# Changing an antibody Fv against ribosomal protein bS20

The surface covered in this work lay on the small ribosomal subunit protein bS20 from Chloroflexota. It comprised the end of one helix, the short loop after it, the start of the next helix and the nearby C-terminus, and it presented a mixture of polar, charged and hydrophobic side chains. All structures and all effects on binding came from a computer model's assessment of the interface, and none was measured.

Target sequence: MPSIRSARVSNRRMLRNRSIRRSIRTYRTNAQRAFETGSLDESRTAASLVTRVLDKAARKGVIHPNKAARLKSRIAKKLNSIVS

The binder was an antibody Fv of 228 residues, for which the model initially found no reliable placement on the target.

Starting design: VH: EVKLVESGEGLVKPGGSLKLSCAASGFTFSNYAMSWVRQTPEKRLDWVAYIGYDGGYTYYADTVKGRFTISRDNARNTLYLQMSSLKSEDTAMYYCTRGDFRIDSRVFSVWGTGTTVTVSS VL: DIVMTQSQKFMSTSVGDRVSVTCKASQNINSYLAWYQQKSGQSPKVVIYSASNRYSGVPDRFTGSGSGTDFTLTISNVQSEDLAEYFCHQHSGFTITFGGGTKLEIK

A model of the two together, with the target as the first chain:
């Protein structure tokens, strides 16, 4: 009984973590597309969505907080260089 | 001063090939998406091709897809258009254009002076 | 492809008048529309973006309006330097299409 409950919790965590990783890839791809083909407004929106998913992933332990900070910094630097 | 200068004009026969270049100056070329837009002898404007700031995304008008290739060399501040299998309807003035990211990368805020391509037998 | 139609190829007007150039999209393009002005012997220049916003340096007698499928460029108090051809242009998808142009003649 305890081992069955532990397996269910572990499986739900694995599936959640996989979903979060796929979301990171999707939002990063969408942000890159917006930087390449869109507008400043679309790019700010896409970057905000990536930032949210990176923060969530760091809180859930899916990625290291240092990786999340590095990726957010890269996105911010790209927006700043284009706007400048 | 922001400046775009096209080159590579030519008279070619149908089925021929030609490569256009566009030299960019006065701005950080690698931050901007670029396009080729042509104007026919009837004065119609046709968008030809688009390339993102780092070359990661390219798009083509259906009328040139498979025949034309847009490319860029960010180290040399140069945009290219390789044209092949040219048809008489490709006859036009070809403009190099820069998108305006603050608005939309597909809104062409800077235009070159153009270079002429003539396709005739 | 999204077809952009400018039904009037030529329009004639006088200095001081108000003129409207129309553009119709074959499907909804929201406000992803720009207007370009081309004077004889020159490259086109953007005058209106996002359907209704004037580009930097464009006189306020140029106004854009509309959304969805029907768009208008209005020039009030027309000046002789407004003699040009005007093109609408949509960028709502990955492809970009222009209207056929409207040549404005000043009497």
């Amino acid at each position: 009984m305890p081992s069955i409950r532990s397996a269910r919790v572990s499986n739900r965590r694995m599936l959640r973590n996989r979903s979060i990783r796929r979301s990171i890839r999707t939002y990063r791809t969408n942000a890159q597309r917006a930087f390449e083909t869109g507008s400043l407004d679309e790019s700010r929106t896409a970057a905000s969505l990536v930032t949210r998913v990176l923060d969530k992933a760091a809180r859930k332990g899916v990625i290291h907080p240092n990786k999340a900070a590095r990726l957010k910094s890269r996105i911010a630097k790209k927006l700043n260089s284009i706007v400048s | 001063e922001v400046k775009l200068v096209e080159s590579g004009e030519g008279l070619v026969k149908p089925g021929g090939s030609l490569k256009l270049s566009c030299a960019a100056s006065g701005f950080t070329f690698s931050n901007y998406a670029m396009s080729w837009v042509r104007q026919t002898p009837e004065k119609r404007l046709d968008w030809v091709a688009y390339i993102g700031y780092d070359g990661g995304y390219t798009y083509y008008a259906d009328t040139v897809k498979g025949r034309f290739t847009i490319s860029r060399d960010n180290a040399r501040n140069t945009l290219y258009l390789q044209m092949s299998s040219l048809k008489s309807e490709d006859t036009a003035m070809y403009y190099c254009t820069r998108g305006d990211f603050r608005i939309d990368s597909r809104v062409f805020s800077v235009w070159g002076t153009g270079t002429t391509v003539t396709v005739s037998s | 492809d999204i077809v952009m139609t400018q039904s009037q190829k030529f329009m004639s007007t006088s200095v001081g008048d108000r003129v409207s150039v129309t553009c119709k999209a074959s499907q909804n393009i929201n406000s992803y529309l720009a207007w370009y002005q081309q004077k004889s012997g020159q490259s086109p220049k953007v005058v209106i973006y996002s359907a209704s916003n004037r580009y930097s340096g464009v006189p306020d007698r140029f106004t854009g309006s509309g959304s969805g499928t029907d768009f208008t460029l209005t020039i009030s108090n027309v000046q002789s330097e407004d003699l040009a051809e005007y093109f609408c242009h949509q960028h709502s998808g990955f492809t970009i299409t222009f209207g056929g142009g409207t040549k404005l003649e000043i009497k």

Binder residues are labelled HC (heavy chain) or LC (light chain), and unlabelled residues belong to the target. Numbering runs sequentially along each chain and follows no antibody scheme. Each mutant was made from the current lead and compared with it.

## 1. HC F101E and R102L

With HC F101E and R102L together, the modelled interface deteriorated. The pair made CDR-H3 more acidic by adding a carboxylate and removing an arginine. Neither the starting design nor the mutant docked convincingly, so contacts could not explain the difference. The starting design remained the current lead.

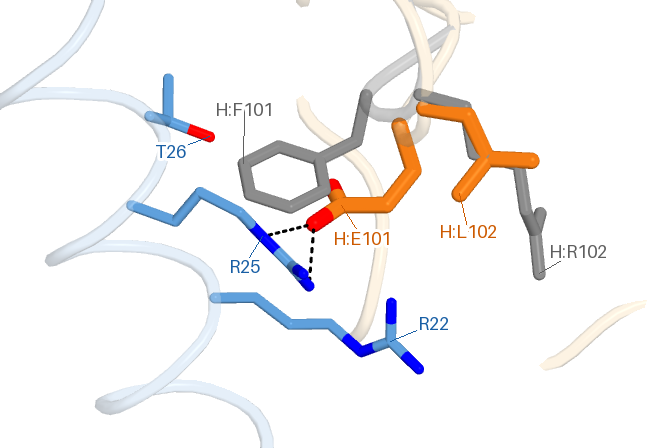
HC F101E and R102L near target Arg22, Arg25 and Thr26, with the old binder laid onto the new pose; old side chains are gray, new ones orange and target residues blue. Each close-up shows one of several predicted models, with close polar atoms joined by dashes; some don't hold up in repeat predictions, and the text doesn't count them.

## 2. HC S105N and LC T95P

The mutant carrying HC S105N and LC T95P was expected to be a stronger binder. A defined pose now appeared. HC Asn105, in CDR-H3, hydrogen-bonded to the backbone of Phe35, Glu36 and Gly38 and rested against Glu36 and Thr37, while its own main chain also bonded to Gly38. The end of a helix leaves backbone carbonyls exposed, and an asparagine amide is well suited to meeting them.

LC Pro95, in CDR-L3, made no consistent target contact, although it may have stiffened its loop. The two contributions could not be separated, and both changes were carried forward.

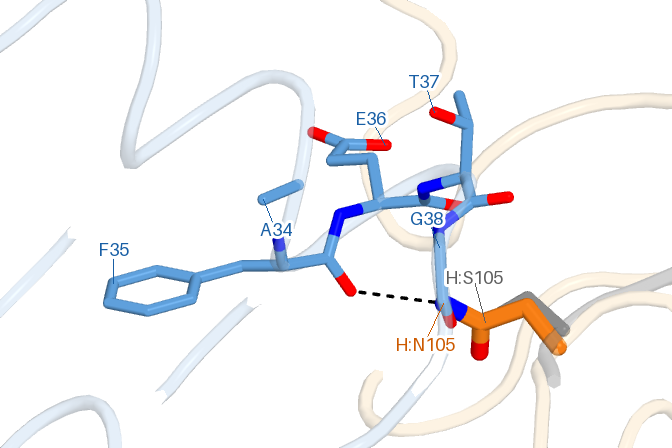
HC S105N with target Ala34, Phe35, Glu36, Thr37 and Gly38.

## 3. HC I103V

HC I103V left the modelled interface essentially unchanged. HC Ile103 in CDR-H3 had formed a main-chain hydrogen bond with Leu40, and valine kept it. Since this contact used no side-chain atoms, the missing methyl group apparently mattered little. Isoleucine was retained.

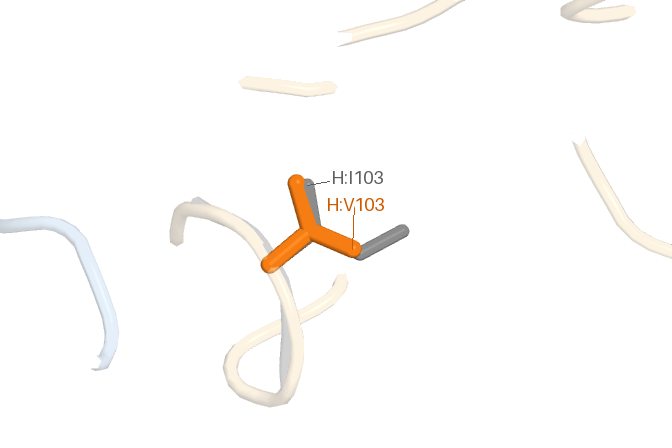
HC I103V, with no target residue close enough to be drawn.

## 4. HC I103L

HC I103L was computed to be about neutral. Leucine only grazed Ser39 and Leu40, and the main-chain bond to Leu40 was no longer seen. The position therefore seemed tolerant of similar aliphatic residues, and that one bond did not appear indispensable. The current lead stayed the same.

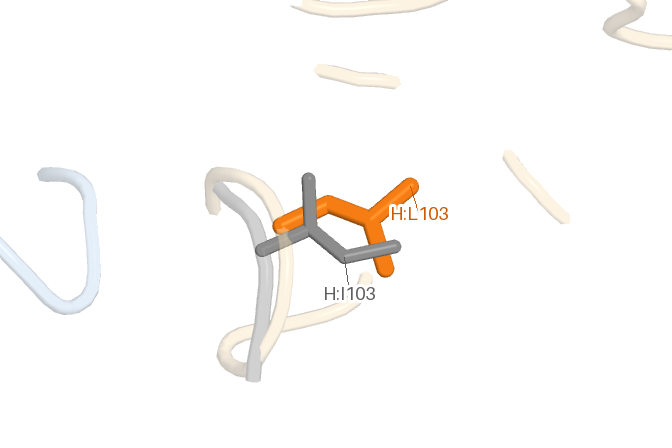
HC I103L, with no target residue near enough to be shown.

## 5. HC G55R and Y57D

Combining HC G55R and Y57D in CDR-H2 was computed to be strongly unfavorable, and the pose became unreliable. HC Gly55 had made no lasting contact, whereas HC Tyr57 had lain across Gln32, Arg33, Glu36 and Thr37. Aspartate removed that broad ring and could have brought a negative charge near Glu36. Arginine might also have strained a turn that relied on glycine. Either could have been responsible, and both were discarded.

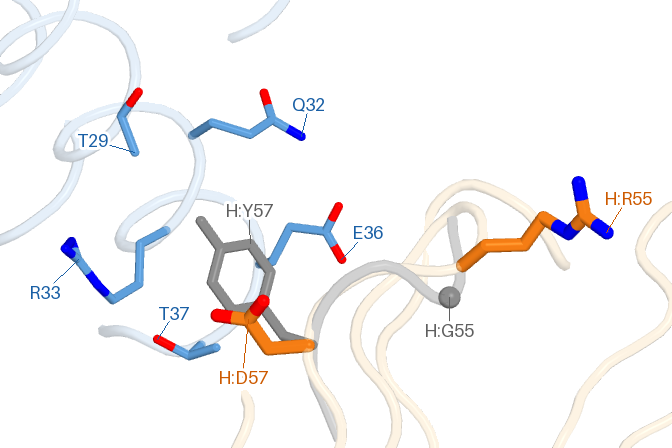
HC Y57D and G55R laid onto the earlier design's pose, with target Thr29, Gln32, Arg33, Glu36 and Thr37.

## 6. HC Y50F

The modelled interface improved with HC Y50F. In CDR-H2, HC Tyr50 had touched Thr37 and hydrogen-bonded to the backbone of Glu36. Phenylalanine kept the Thr37 contact and gave up the bond. A partly buried hydroxyl must repay the cost of leaving water, and this one may not have done so, although the contacts alone did not explain the gain. This mutant became the current lead.

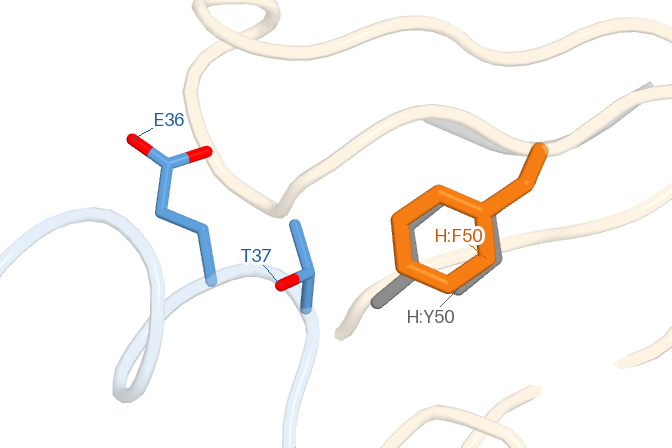
HC Y50F beside target Glu36 and Thr37.

## 7. HC Y57T

HC Y57T gave a mutant expected to be a weaker binder. The tyrosine had covered Gln32, Arg33, Glu36 and Thr37, but threonine reached only Thr37. This single change suggested that a large, flat side chain was useful for spanning the helix face, in keeping with mutant 5. HC Tyr57 was kept.

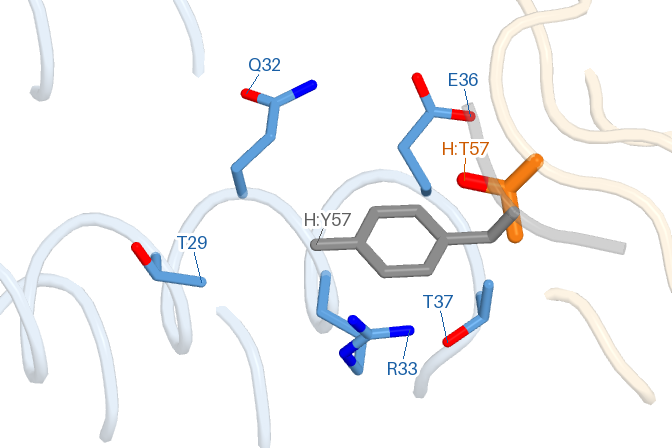
HC Y57T with target Thr29, Gln32, Arg33, Glu36 and Thr37.

## 8. HC I103K and N105M

When HC I103K and N105M were introduced, the modelled interface deteriorated sharply. No dependable pose remained. Methionine could not reproduce the side-chain hydrogen bonds from HC Asn105 to the target backbone, and lysine put a charge where only aliphatic residues had been tried. Loss of the amide was a plausible cause, but it was not tested alone. Neither change was adopted.

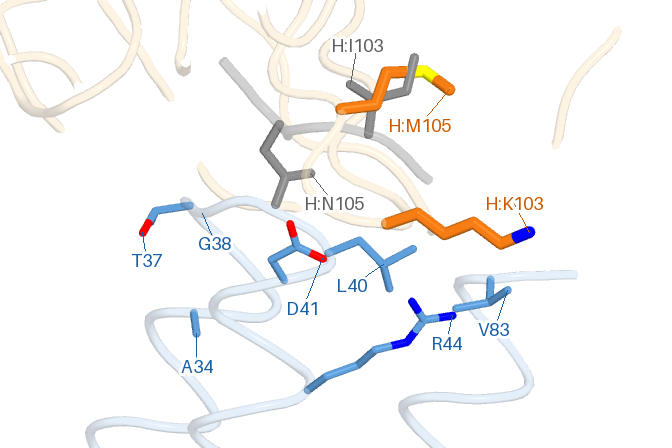
HC N105M and I103K laid onto the earlier design's pose, with target Ala34, Thr37, Gly38, Leu40, Asp41, Arg44 and Val83.

## 9. HC F50Y and Y53G

The pair HC F50Y and Y53G was computed to be highly unfavorable. The restored HC Tyr50 regained its bond to the Glu36 backbone. HC Tyr53, in CDR-H2, had hydrogen-bonded to Gln32 and Lys78, lain against Phe35, Glu36 and Lys78, and bonded to Glu36 through its main chain. Glycine kept none of this.

Other contacts shifted too. HC Tyr57 left Arg33 and Thr37 and bonded to Gln32, the Leu40 backbone bond passed from HC Ile103 to HC Phe101, and HC Arg106 reached Thr37. Reversing the favorable change of mutant 6 probably cost something, and glycine may have added to the loss by emptying the site and loosening the loop. The current lead was retained.

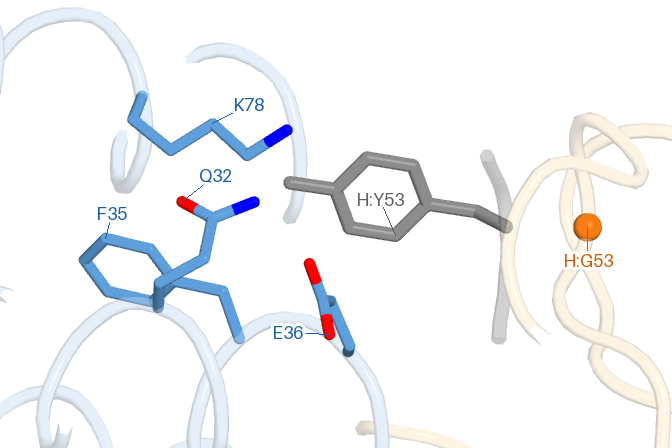
HC Y53G with target Gln32, Phe35, Glu36 and Lys78.

## 10. HC Y53Q and G56T

Little changed in the modelled interface with HC Y53Q and G56T. Glutamine lost the tyrosine's contacts with Gln32, Phe35 and Lys78, but it kept both the packing and the main-chain bond with Glu36. HC Thr56 merely brushed Glu36, as glycine had. Unless the two changes offset each other, engaging Glu36 seemed to matter more at HC position 53 than having a ring. The pair was not carried forward.

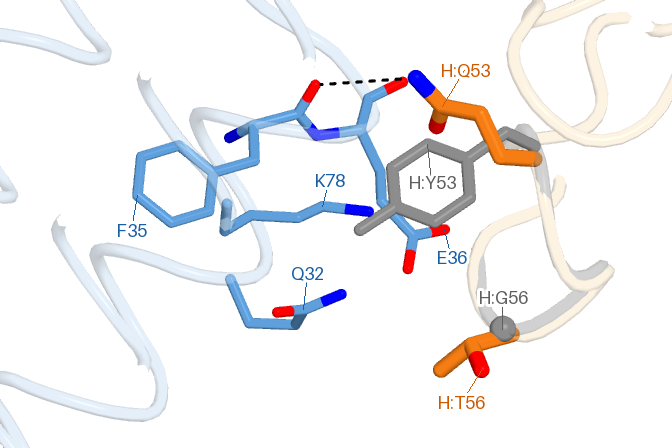
HC Y53Q and G56T near target Gln32, Phe35, Glu36 and Lys78.

## 11. HC D54E

HC D54E was computed to be favorable. In CDR-H2, HC Asp54 had simply sat near the like charge of Glu36. Glutamate remained near that charge, but it also hydrogen-bonded to Gln32, leaned on Glu36 and bonded to it through the main chain. The extra methylene probably supplied useful reach. The gain came even though HC Tyr53 lost contact with Lys78 and LC Phe94 with Thr37. The mutant took over as the current lead.

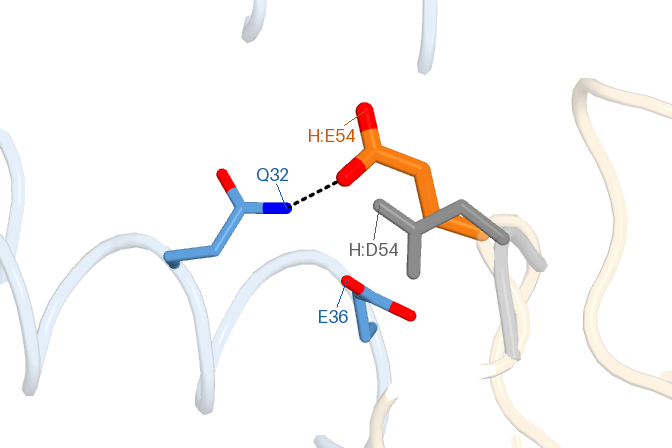
HC D54E with target Gln32 and Glu36.

## 12. HC G52R

With HC G52R, the design was expected to be a much weaker binder. HC Gly52 had only skimmed Glu36, and with arginine the model could no longer place the Fv reliably. A positive charge near a glutamate might look attractive, but there was probably no room for so long a side chain, or the CDR-H2 backbone needed glycine. HC Gly52 stayed.

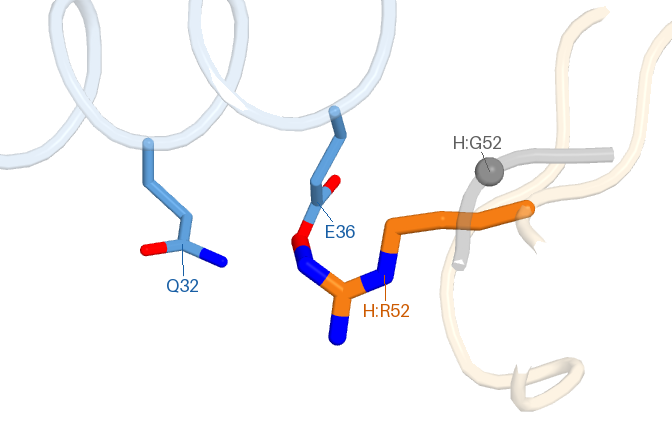
HC G52R near target Gln32 and Glu36.

## 13. HC F50L and F101Y

HC F50L and F101Y together had no appreciable computed effect. Leucine touched Thr37, as phenylalanine had. HC Phe101 had contacted Ile82 and Val83 near the target's C-terminus, whereas tyrosine contacted only Ile82. HC Tyr53 regained its bond to Lys78, HC Arg102 bonded to the Ser84 backbone, and HC Tyr57 lost Thr37. These gains and losses may have balanced, and the current lead was unchanged.

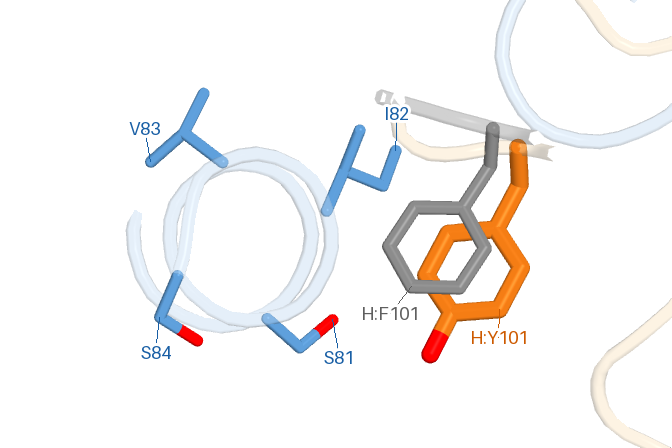
HC F101Y with target Ser81, Ile82, Val83 and Ser84.

## 14. HC G56W and R106G

A large deterioration of the modelled interface followed HC G56W and R106G. Tryptophan pressed against Glu36, which glycine had hardly reached. In CDR-H3, HC Arg106 had rested on Gly38 and formed a salt bridge with Glu42. Glycine lost both contacts, and the bond between HC Ile103 and Leu40 also disappeared. Losing the charge pair was a likely contributor, though crowding by tryptophan could not be excluded. Both changes were dropped.

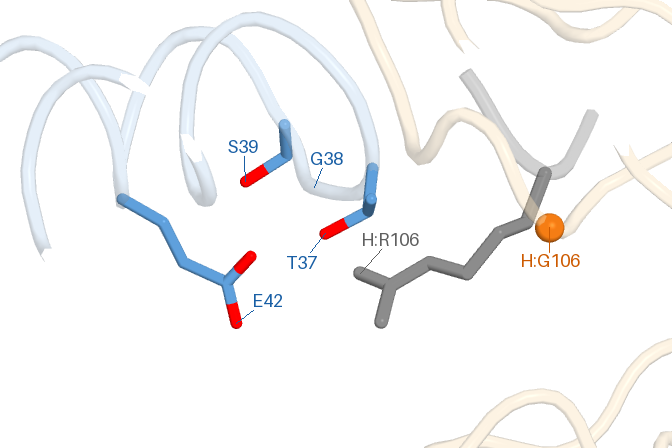
HC R106G with target Thr37, Gly38, Ser39 and Glu42.

## 15. HC F101G and LC N30G

The mutant with HC F101G and LC N30G was expected to bind more strongly. HC Gly101 gave up the ring's contacts with Ile82 and Val83 and made only glancing contact with Leu40 and Ile82. LC position 30, in CDR-L1, had no persistent target contact before or after. HC Asn105 gained packing against Glu36, so CDR-H3 may have settled more comfortably, but the contacts did not clearly explain the result or assign it to either change. Both were kept.

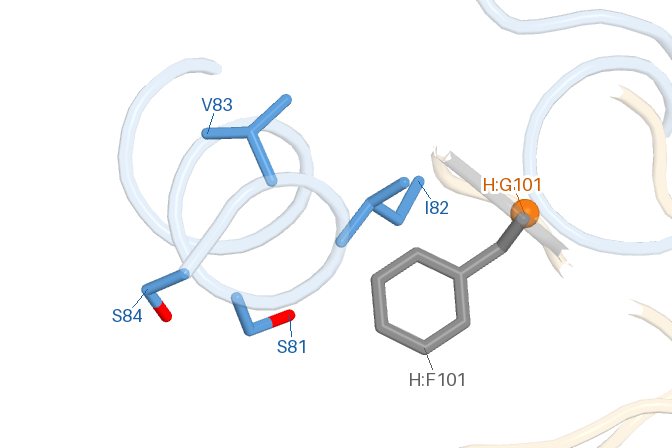
HC F101G with target Ser81, Ile82, Val83 and Ser84.

## The resulting design

Mutant 15 was the best overall, carrying HC Y50F, D54E, F101G and S105N with LC N30G and T95P. Its modelled interface was far better than that of the starting design, although it was predicted with only moderate confidence.

Final design: VH: EVKLVESGEGLVKPGGSLKLSCAASGFTFSNYAMSWVRQTPEKRLDWVAFIGYEGGYTYYADTVKGRFTISRDNARNTLYLQMSSLKSEDTAMYYCTRGDGRIDNRVFSVWGTGTTVTVSS VL: DIVMTQSQKFMSTSVGDRVSVTCKASQNIGSYLAWYQQKSGQSPKVVIYSASNRYSGVPDRFTGSGSGTDFTLTISNVQSEDLAEYFCHQHSGFPITFGGGTKLEIK

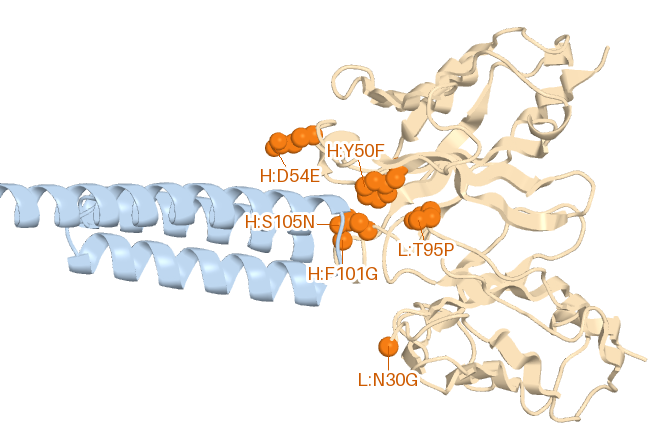
The whole final complex, with the target pale blue, the binder pale orange and side chains that differ from the start shown as orange spheres.

## What the predictions favored on this target

The predictions favored a binder that gripped the helix end and loop from Gln32 to Glu42, mainly through CDR-H2 and CDR-H3. In CDR-H3, this meant an amide at HC 105 to meet the exposed backbone of Phe35 and Gly38, and an arginine at HC 106 to pair with Glu42, although neither was varied alone. HC 103 accepted isoleucine, valine or leucine, and HC 101 needed no aromatic ring.

In CDR-H2, the model preferred a broad ring at HC 57 across the helix, glutamate over aspartate at HC 54, and glycine over arginine at HC 52. HC 50 suited a nonpolar side chain against Thr37, which LC Phe94 also touched in the final design. HC 53 suited a residue that maintained contact with Glu36, whether tyrosine or glutamine.

The predictions argued against putting a bulky residue at HC 52, restoring the hydroxyl at HC 50 or shrinking HC 57. Paired changes also cautioned against stripping the side chains from HC 53 or 106 and against replacing the amide at HC 105 with a hydrophobic group.